# Designing a minibinder against a Mesorhizobium DUF982 protein

The target is a DUF982 domain-containing protein from an unclassified Mesorhizobium.

Target sequence: MVRAIRIGTDNPLRRCCRWAQGVAAMRDEQFDVPVTIESERTGRRLSVTRTVQAASLLVDKWPNEKRGPKYRAALKAMLDAMEQRRAVGTARRAFTAAAKEAHVFVREGQH

Starting binder sequence: NSSRKLSEEDIALIIRNAVGFAELAEKGIKKLKSKSKKRRAYELAKRIFNNLINKSKRLVKASGSEENYKEVERLFEEGLEEVLRFVAQ

Predicted complex (target, then binder):
Amino acid sequence: MVRAIRIGTDNPLRRCCRWAQGVAAMRDEQFDVPVTIESERTGRRLSVTRTVQAASLLVDKWPNEKRGPKYRAALKAMLDAMEQRRAVGTARRAFTAAAKEAHVFVREGQH
Amino acid sequence: NSSRKLSEEDIALIIRNAVGFAELAEKGIKKLKSKSKKRRAYELAKRIFNNLINKSKRLVKASGSEENYKEVERLFEEGLEEVLRFVAQ
């Protein structure tokens, strides 16, 4: 049986395939440790401390040429954590790997 | 309009569609036997993946939440069809 669209939903097309499911169960969670990244262009550092913050950077601020396999894994990990299907620490480590792939990683934790 | 900050819902929509696209494209491409065609398929999928994340960001920043959300979903579905069409050639 195909996944049925719930009667009474605002956007029935959001349930026609698995990636179109709604976002009603979203949570923004704090990372277990901060991840410090640095812009190569400006040298400015940013402390990344929350799942939605990390996800926003991946969507809004990540250049095309830095979107490799670790980037794709980090997108999935952030989505899973935001939907409470993945431990925040596991998602944070995936984000760290994406930052290393992009050559913007500075450190994890306080310094 | 086009510069409004991405909401949590905007971000989730884009990521859900991008991850779904990447997973389904990978499944289709993995079935190819030719290394050359497989490499070309991955290159096509990567280009579409990047373009659609960027276009989706611009769409949801512009306005019209439900209508634009449906457009994001349509674009990723269309992009997946393009990859799978290439695979089937």

All structures and effects on binding described here come from computer prediction, not from laboratory measurement.

## The face formed by binder helices 1 and 2

Could Val19Trp with Asn50Glu cost the starting binder some of its grip? Yes, the predicted grip loosens drastically. Originally, binder Val19 rests against target Leu75 and Lys76, and binder Asn50 against target Asn64. The variant has no reliable bound structure. Tryptophan may be too bulky, or the new charge unwelcome, but these causes cannot be separated. The starting design remains the current lead.

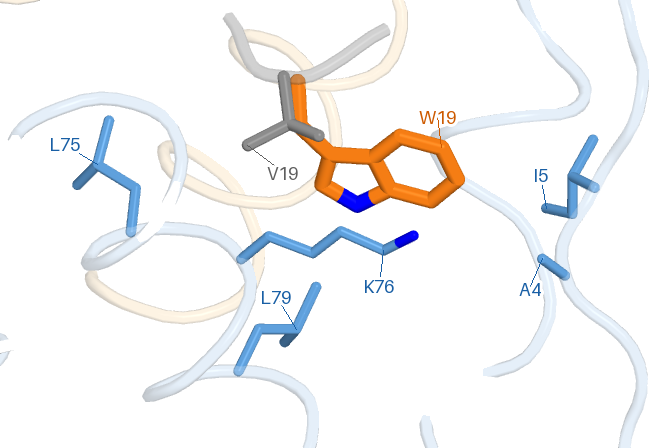
Val19Trp, with the old side chain in gray, the new one in orange, and target residues including Leu75, Lys76 and Leu79 in blue. Throughout, dashed lines are the polar contacts of just the one model drawn; the text goes by what most predictions agree on, which may be fewer bonds.

Would Glu8Asp with Arg16Lys make the binder better? Probably not; it looks worse in the model. Binder Glu8 lies against target Met26 and Val52, while binder Arg16 covers target Trp19, Val23 and Leu79 and forms a salt bridge with Glu83. The variant docks differently, with Asp8 pairing with target Arg72 and Lys16 grazing target Val59 and Asp60. Both charges are preserved, so reach or shape probably matters.

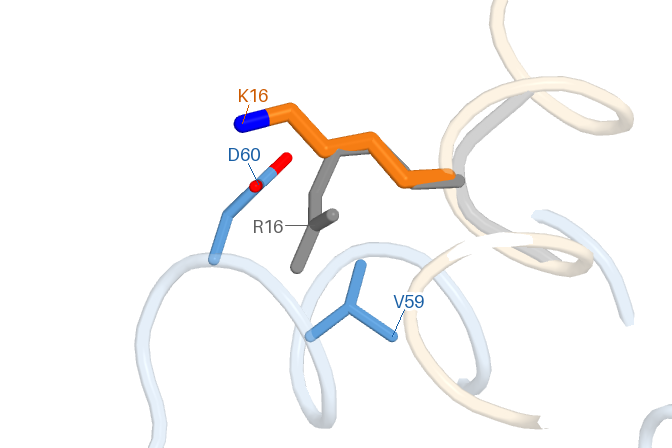
Arg16Lys near target Val59 and Asp60, with the old binder overlaid on the new pose.

Good or bad for binding: Arg16Met with Lys57Arg? Good, the prediction says, and this variant becomes the current lead. Binder Met16 gives up the salt bridge to target Glu83 but keeps Trp19, Val23 and Leu79 and adds Met26, nonpolar company that suits methionine. Binder Arg57 retains lysine's salt bridge to target Asp60 and now lies against Val59, hydrogen bonding to its backbone instead of Asp60's, despite the target's positive Arg67 nearby. Either substitution could supply the gain.

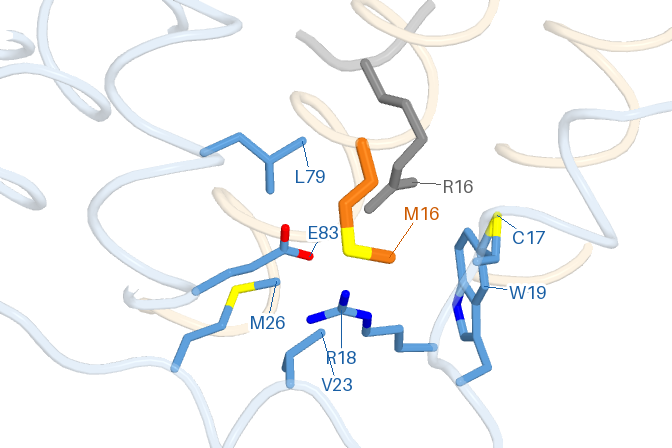
Arg16Met among target Trp19, Val23, Met26, Leu79 and Glu83.

Assume Leu6Ile and Ala12Arg are introduced. Is binding predicted to drop? Yes, steeply. Binder position 6 still meets target Asp60, and position 12 keeps target Met26 while adding a salt bridge to Glu83. However, the binder shifts, its Met16 leaving target Met26 and its Arg57 leaving target Val59. The new charge pair apparently cannot pay for the disturbance.

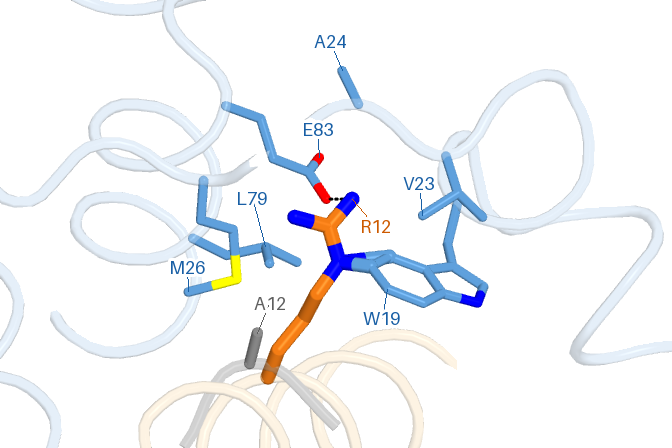
Ala12Arg beside target Trp19, Met26 and Glu83.

## The rim near the target's N-terminal stretch

Could Ala22Gln with Glu73Trp weaken the binder's hold? No, the modelled hold stays much as before. Binder Gln22 reaches target Arg72, where alanine has no stable partner. Binder Trp73 settles against target Cys16, whereas glutamate only brushes target Arg14 and Trp19. The added contacts bring no evident benefit, and neither substitution is kept.

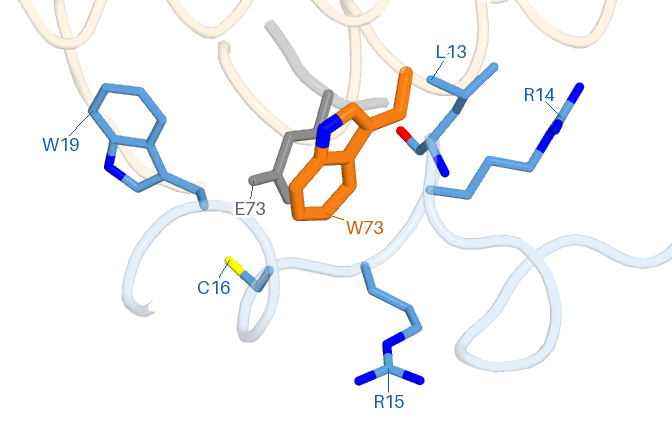
Glu73Trp near target Arg14, Cys16 and Trp19.

Would Met16His with Leu24Pro improve the binder? Probably not; predicted binding looks unchanged. Binder His16 loses methionine's nonpolar packing and only skims target Arg18 and Leu79, while Pro24 gives up leucine's contact with target Pro12. The binder shifts, bringing its Ile53 against target Arg67. Since proline also tends to disrupt helices, this tolerance is hard to explain from the contacts. The current lead stands.

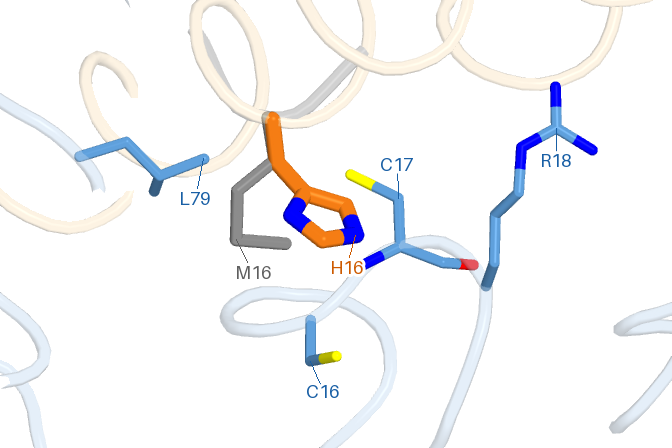
Met16His near target Arg18 and Leu79, with the old binder overlaid on the new pose.

## The central nonpolar patch and its borders

Good or bad for binding: Ile15Phe with Val19Tyr? Very bad, according to the model. In the current lead, binder Ile15 nestles among target Ala55, Val59, Leu75 and Leu79, and binder Val19 meets target Leu75, Lys76 and Leu79. The variant cannot be placed on the target with confidence. Aromatic rings plausibly overfill a surface suited to compact, branched side chains.

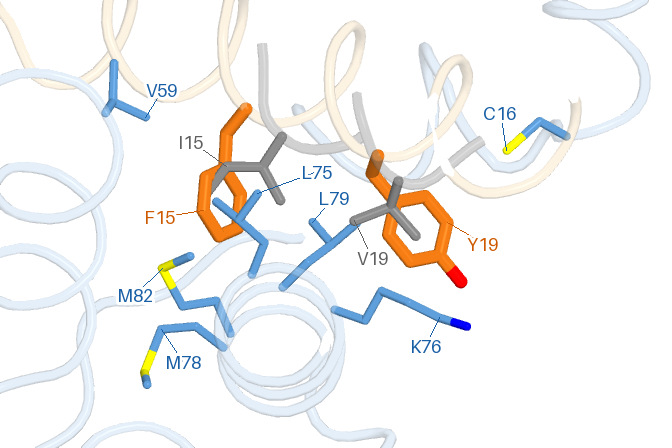
Ile15Phe and Val19Tyr with target Val59, Leu75, Lys76 and Leu79.

Suppose Leu13Phe and Leu24Glu go in. Is binding predicted to fall? No, it is predicted to stay about level. The binder's leucines at 13 and 24 contact target Trp19 and Pro12, respectively. Phe13 merely grazes target Val23, and Glu24 target Pro12 and Leu13, while binder Ile11 gains target Val59. These border leucines seem dispensable, but the variant is not adopted.

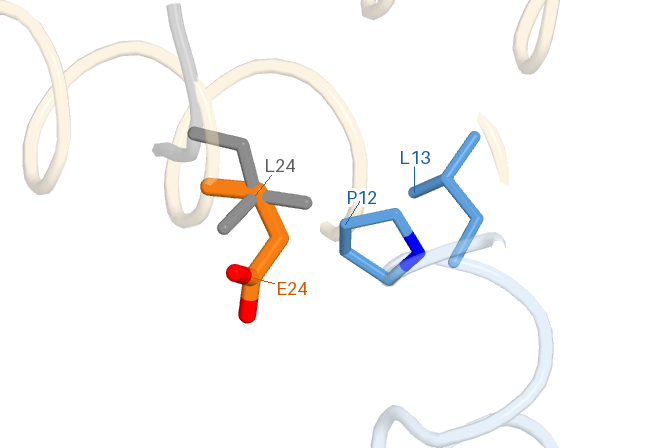
Leu24Glu beside target Pro12 and Leu13.

Could Lys46Leu with Lys61Ser cost the binder some grip? Yes, the computed grip loosens severely, leaving no dependable pose. Beforehand, binder Lys46 only just reaches target Arg67, while binder Lys61 forms a salt bridge with target Asp60. Losing that bridge is a reasonable suspect, although neither substitution is tested alone.

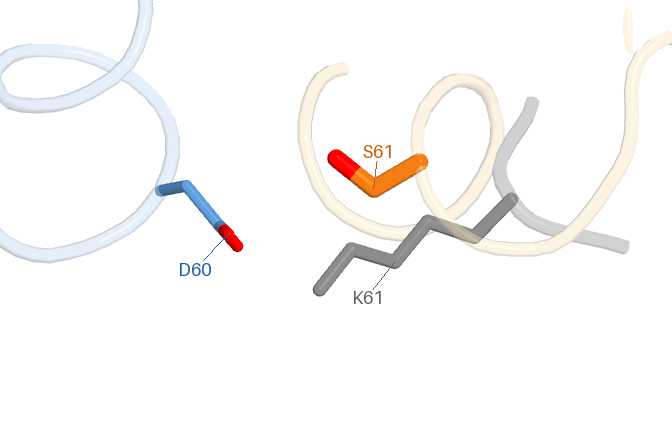
Lys61Ser near target Asp60, with the variant overlaid on the earlier design's pose.

Would Ile15Tyr with Lys46Gln make a better binder? Probably not; it looks far worse in the prediction. Binder Tyr15 touches the same nonpolar target residues as isoleucine, and Gln46 replaces a marginal contact with hydrogen bonds to target Arg72 and the Arg67 backbone. Yet the binder moves, and its Ile11 loses target Ala55. Tyrosine's bulk and hydroxyl may fit poorly even among the same neighbours.

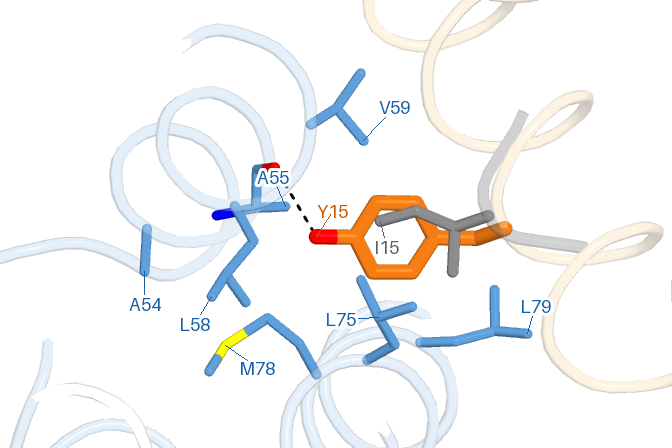
Ile15Tyr among target Ala55, Val59, Leu75 and Leu79.

Good or bad for binding: Ile15Phe with Glu77Ala? Bad, by a wide predicted margin. Compared with isoleucine, binder Phe15 loses target Val59 and adds Leu58, Met78 and Met82. Ala77 drops glutamate's hydrogen bond to target Asn11. As the pose shifts, binder Asn50 and Arg57 lose their hydrogen bonds to target Arg67 and Val59, respectively. A ring at position 15 again accompanies a large setback, which suggests crowding, though another substitution is present each time.

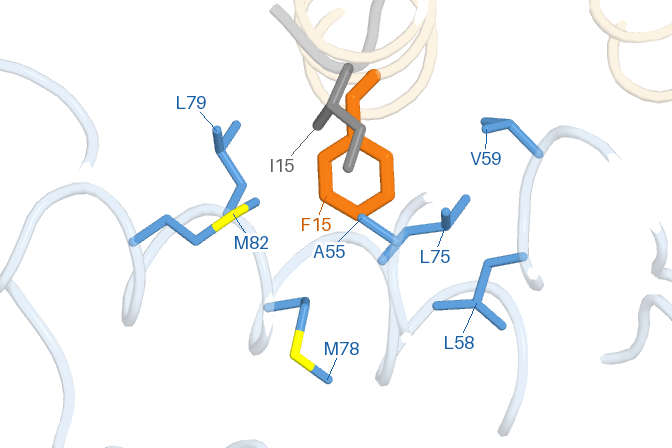
Ile15Phe among target Leu58, Val59, Leu75, Met78 and Met82.

## Binder helix 3 and the flanking contacts

Assume Asn50Leu and Glu77Leu are introduced. Is binding expected to drop? Yes, sharply. Binder Asn50 touches target Asn64 and makes a backbone hydrogen bond with Arg67, whereas Leu50 finds no lasting partner. Binder position 77 trades its hydrogen bond to target Asn11 for contact with Pro12. The binder shifts, and its Arg57 loses the hydrogen bond to target Val59. These polar links may help hold the binder in register.

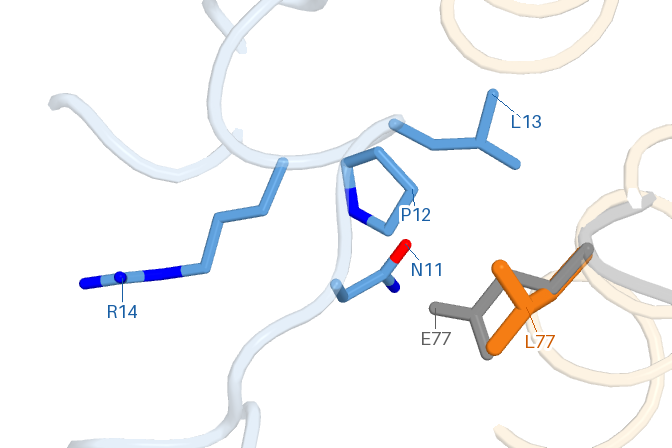
Glu77Leu near target Asn11 and Pro12.

Could Asn17Met with Phe76Val loosen the binder's grip? No, the predicted grip stays about as before. Both original side chains only brush target Leu13. In a shifted pose, binder Met17 meets target Cys16, Val76 has no consistent partner, and binder Glu77 no longer nestles against target Asn11. These peripheral changes may simply balance out, and the current lead stays.

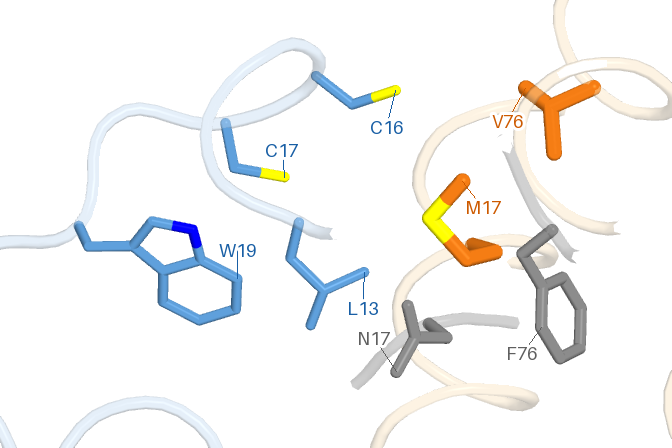
Asn17Met and Phe76Val with target Leu13, Cys16, Cys17 and Trp19.

## The binder's N-terminal loop and the start of helix 1

Would Leu6Val with Leu80Ser make the binder better? Probably not; modelled binding looks far worse. The shorter Val6 loses leucine's contact with target Asp60. The binder also shifts, separating its Met16 from target Met26 and its Asn50 from target Asn64. Binder position 80 has no regular target contact in either form, so suspicion leans toward position 6, although an effect of serine on the fold remains possible.

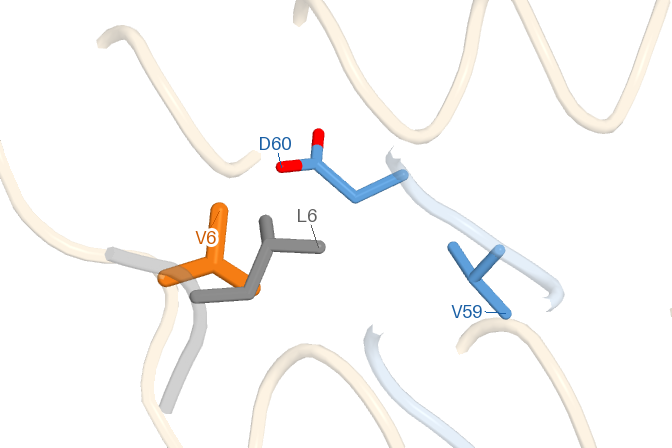
Leu6Val beside target Val59 and Asp60.

Good or bad for binding: Glu8Met with Phe76Ser? Good, by prediction, and this variant becomes the current lead. Binder Glu8 touches target Val52 but sits near the similarly negative Asp28. Met8 removes that repulsion and lies against target Met26, Arg27, Val52 and Met82. Ser76 gives up only a faint contact with target Leu13. The pose adjusts, bringing binder Ala22 and Glu26 to target Arg72 and binder Lys46 to the backbone of target Arg67, while binder Met16 leaves target Met26. The contacts point toward Met8, but no variant isolates it.

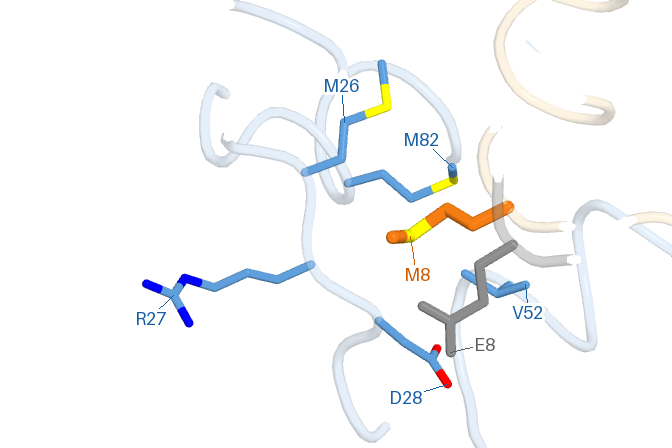
Glu8Met among target Met26, Arg27, Asp28, Val52 and Met82.

Assume Ile11Asn and Leu80Glu are introduced. Is binding predicted to drop? No, it is predicted to stay roughly level. Binder Asn11 touches target Ala55 and Ser56 as isoleucine does, perhaps because this spot accepts a polar group of similar size. Position 80 still has no lasting target contact. In the shifted pose, binder Leu6 gains target Val59, while binder Lys46 loses its hydrogen bond to target Arg67. Neither substitution is kept.

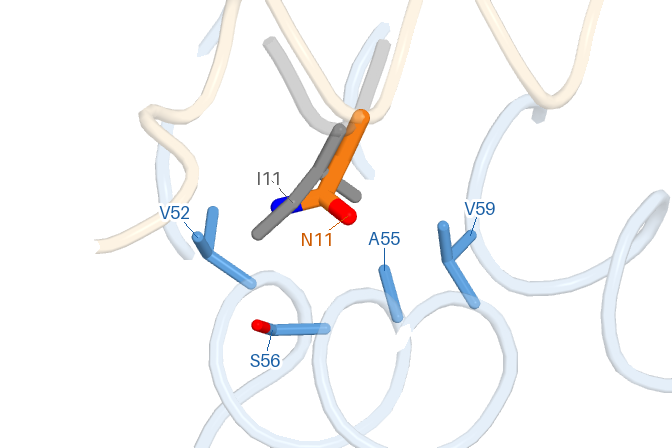
Ile11Asn beside target Ala55, Ser56 and Val59.

## The whole interface

The best design carries Glu8Met, Arg16Met, Lys57Arg and Phe76Ser. It is predicted to bind far better than the start, with a confidently modelled interface.

Final binder sequence: NSSRKLSMEDIALIIMNAVGFAELAEKGIKKLKSKSKKRRAYELAKRIFNNLINKSRRLVKASGSEENYKEVERLSEEGLEEVLRFVAQ

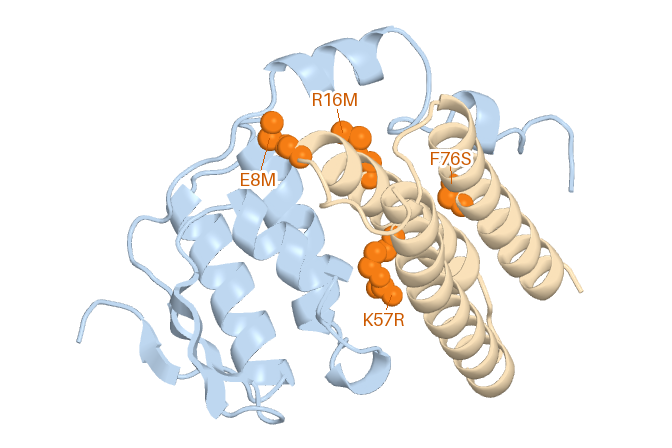
The final complex, with the target in pale blue, the binder in pale orange, and side chains that differ from the start as orange spheres.

Because substitutions come in pairs, preferences at single positions are inferences. Along binder helix 1, the predictions favor compact, branched Ile15 and Val19 against the target patch around Val59, Leu75 and Leu79. They also favor flexible nonpolar side chains nearby: methionine at binder position 8, facing target Met26, Val52 and Met82, and, less strictly, at 16, facing target Trp19 and Leu79.

Around this core, the predictions favor complementary polar groups. Binder Arg57 and Lys61 pair with target Asp60, with binder Leu6 packed alongside. Binder Asn50 and Asn54 engage target Asn64 and Arg67, and binder Glu23 and Glu26 pair with target Lys76 and Arg72. Binder positions 11, 13, 17, 22, 24, 73 and 76 appear more forgiving.

The predictions argue against aromatic rings at binder positions 15 and 19, a negative charge at 8, and replacing Leu6, Asn50 or Lys61. They also discourage adding contacts, as arginine does at position 12, when the price is pulling binder Arg57 away from target Val59.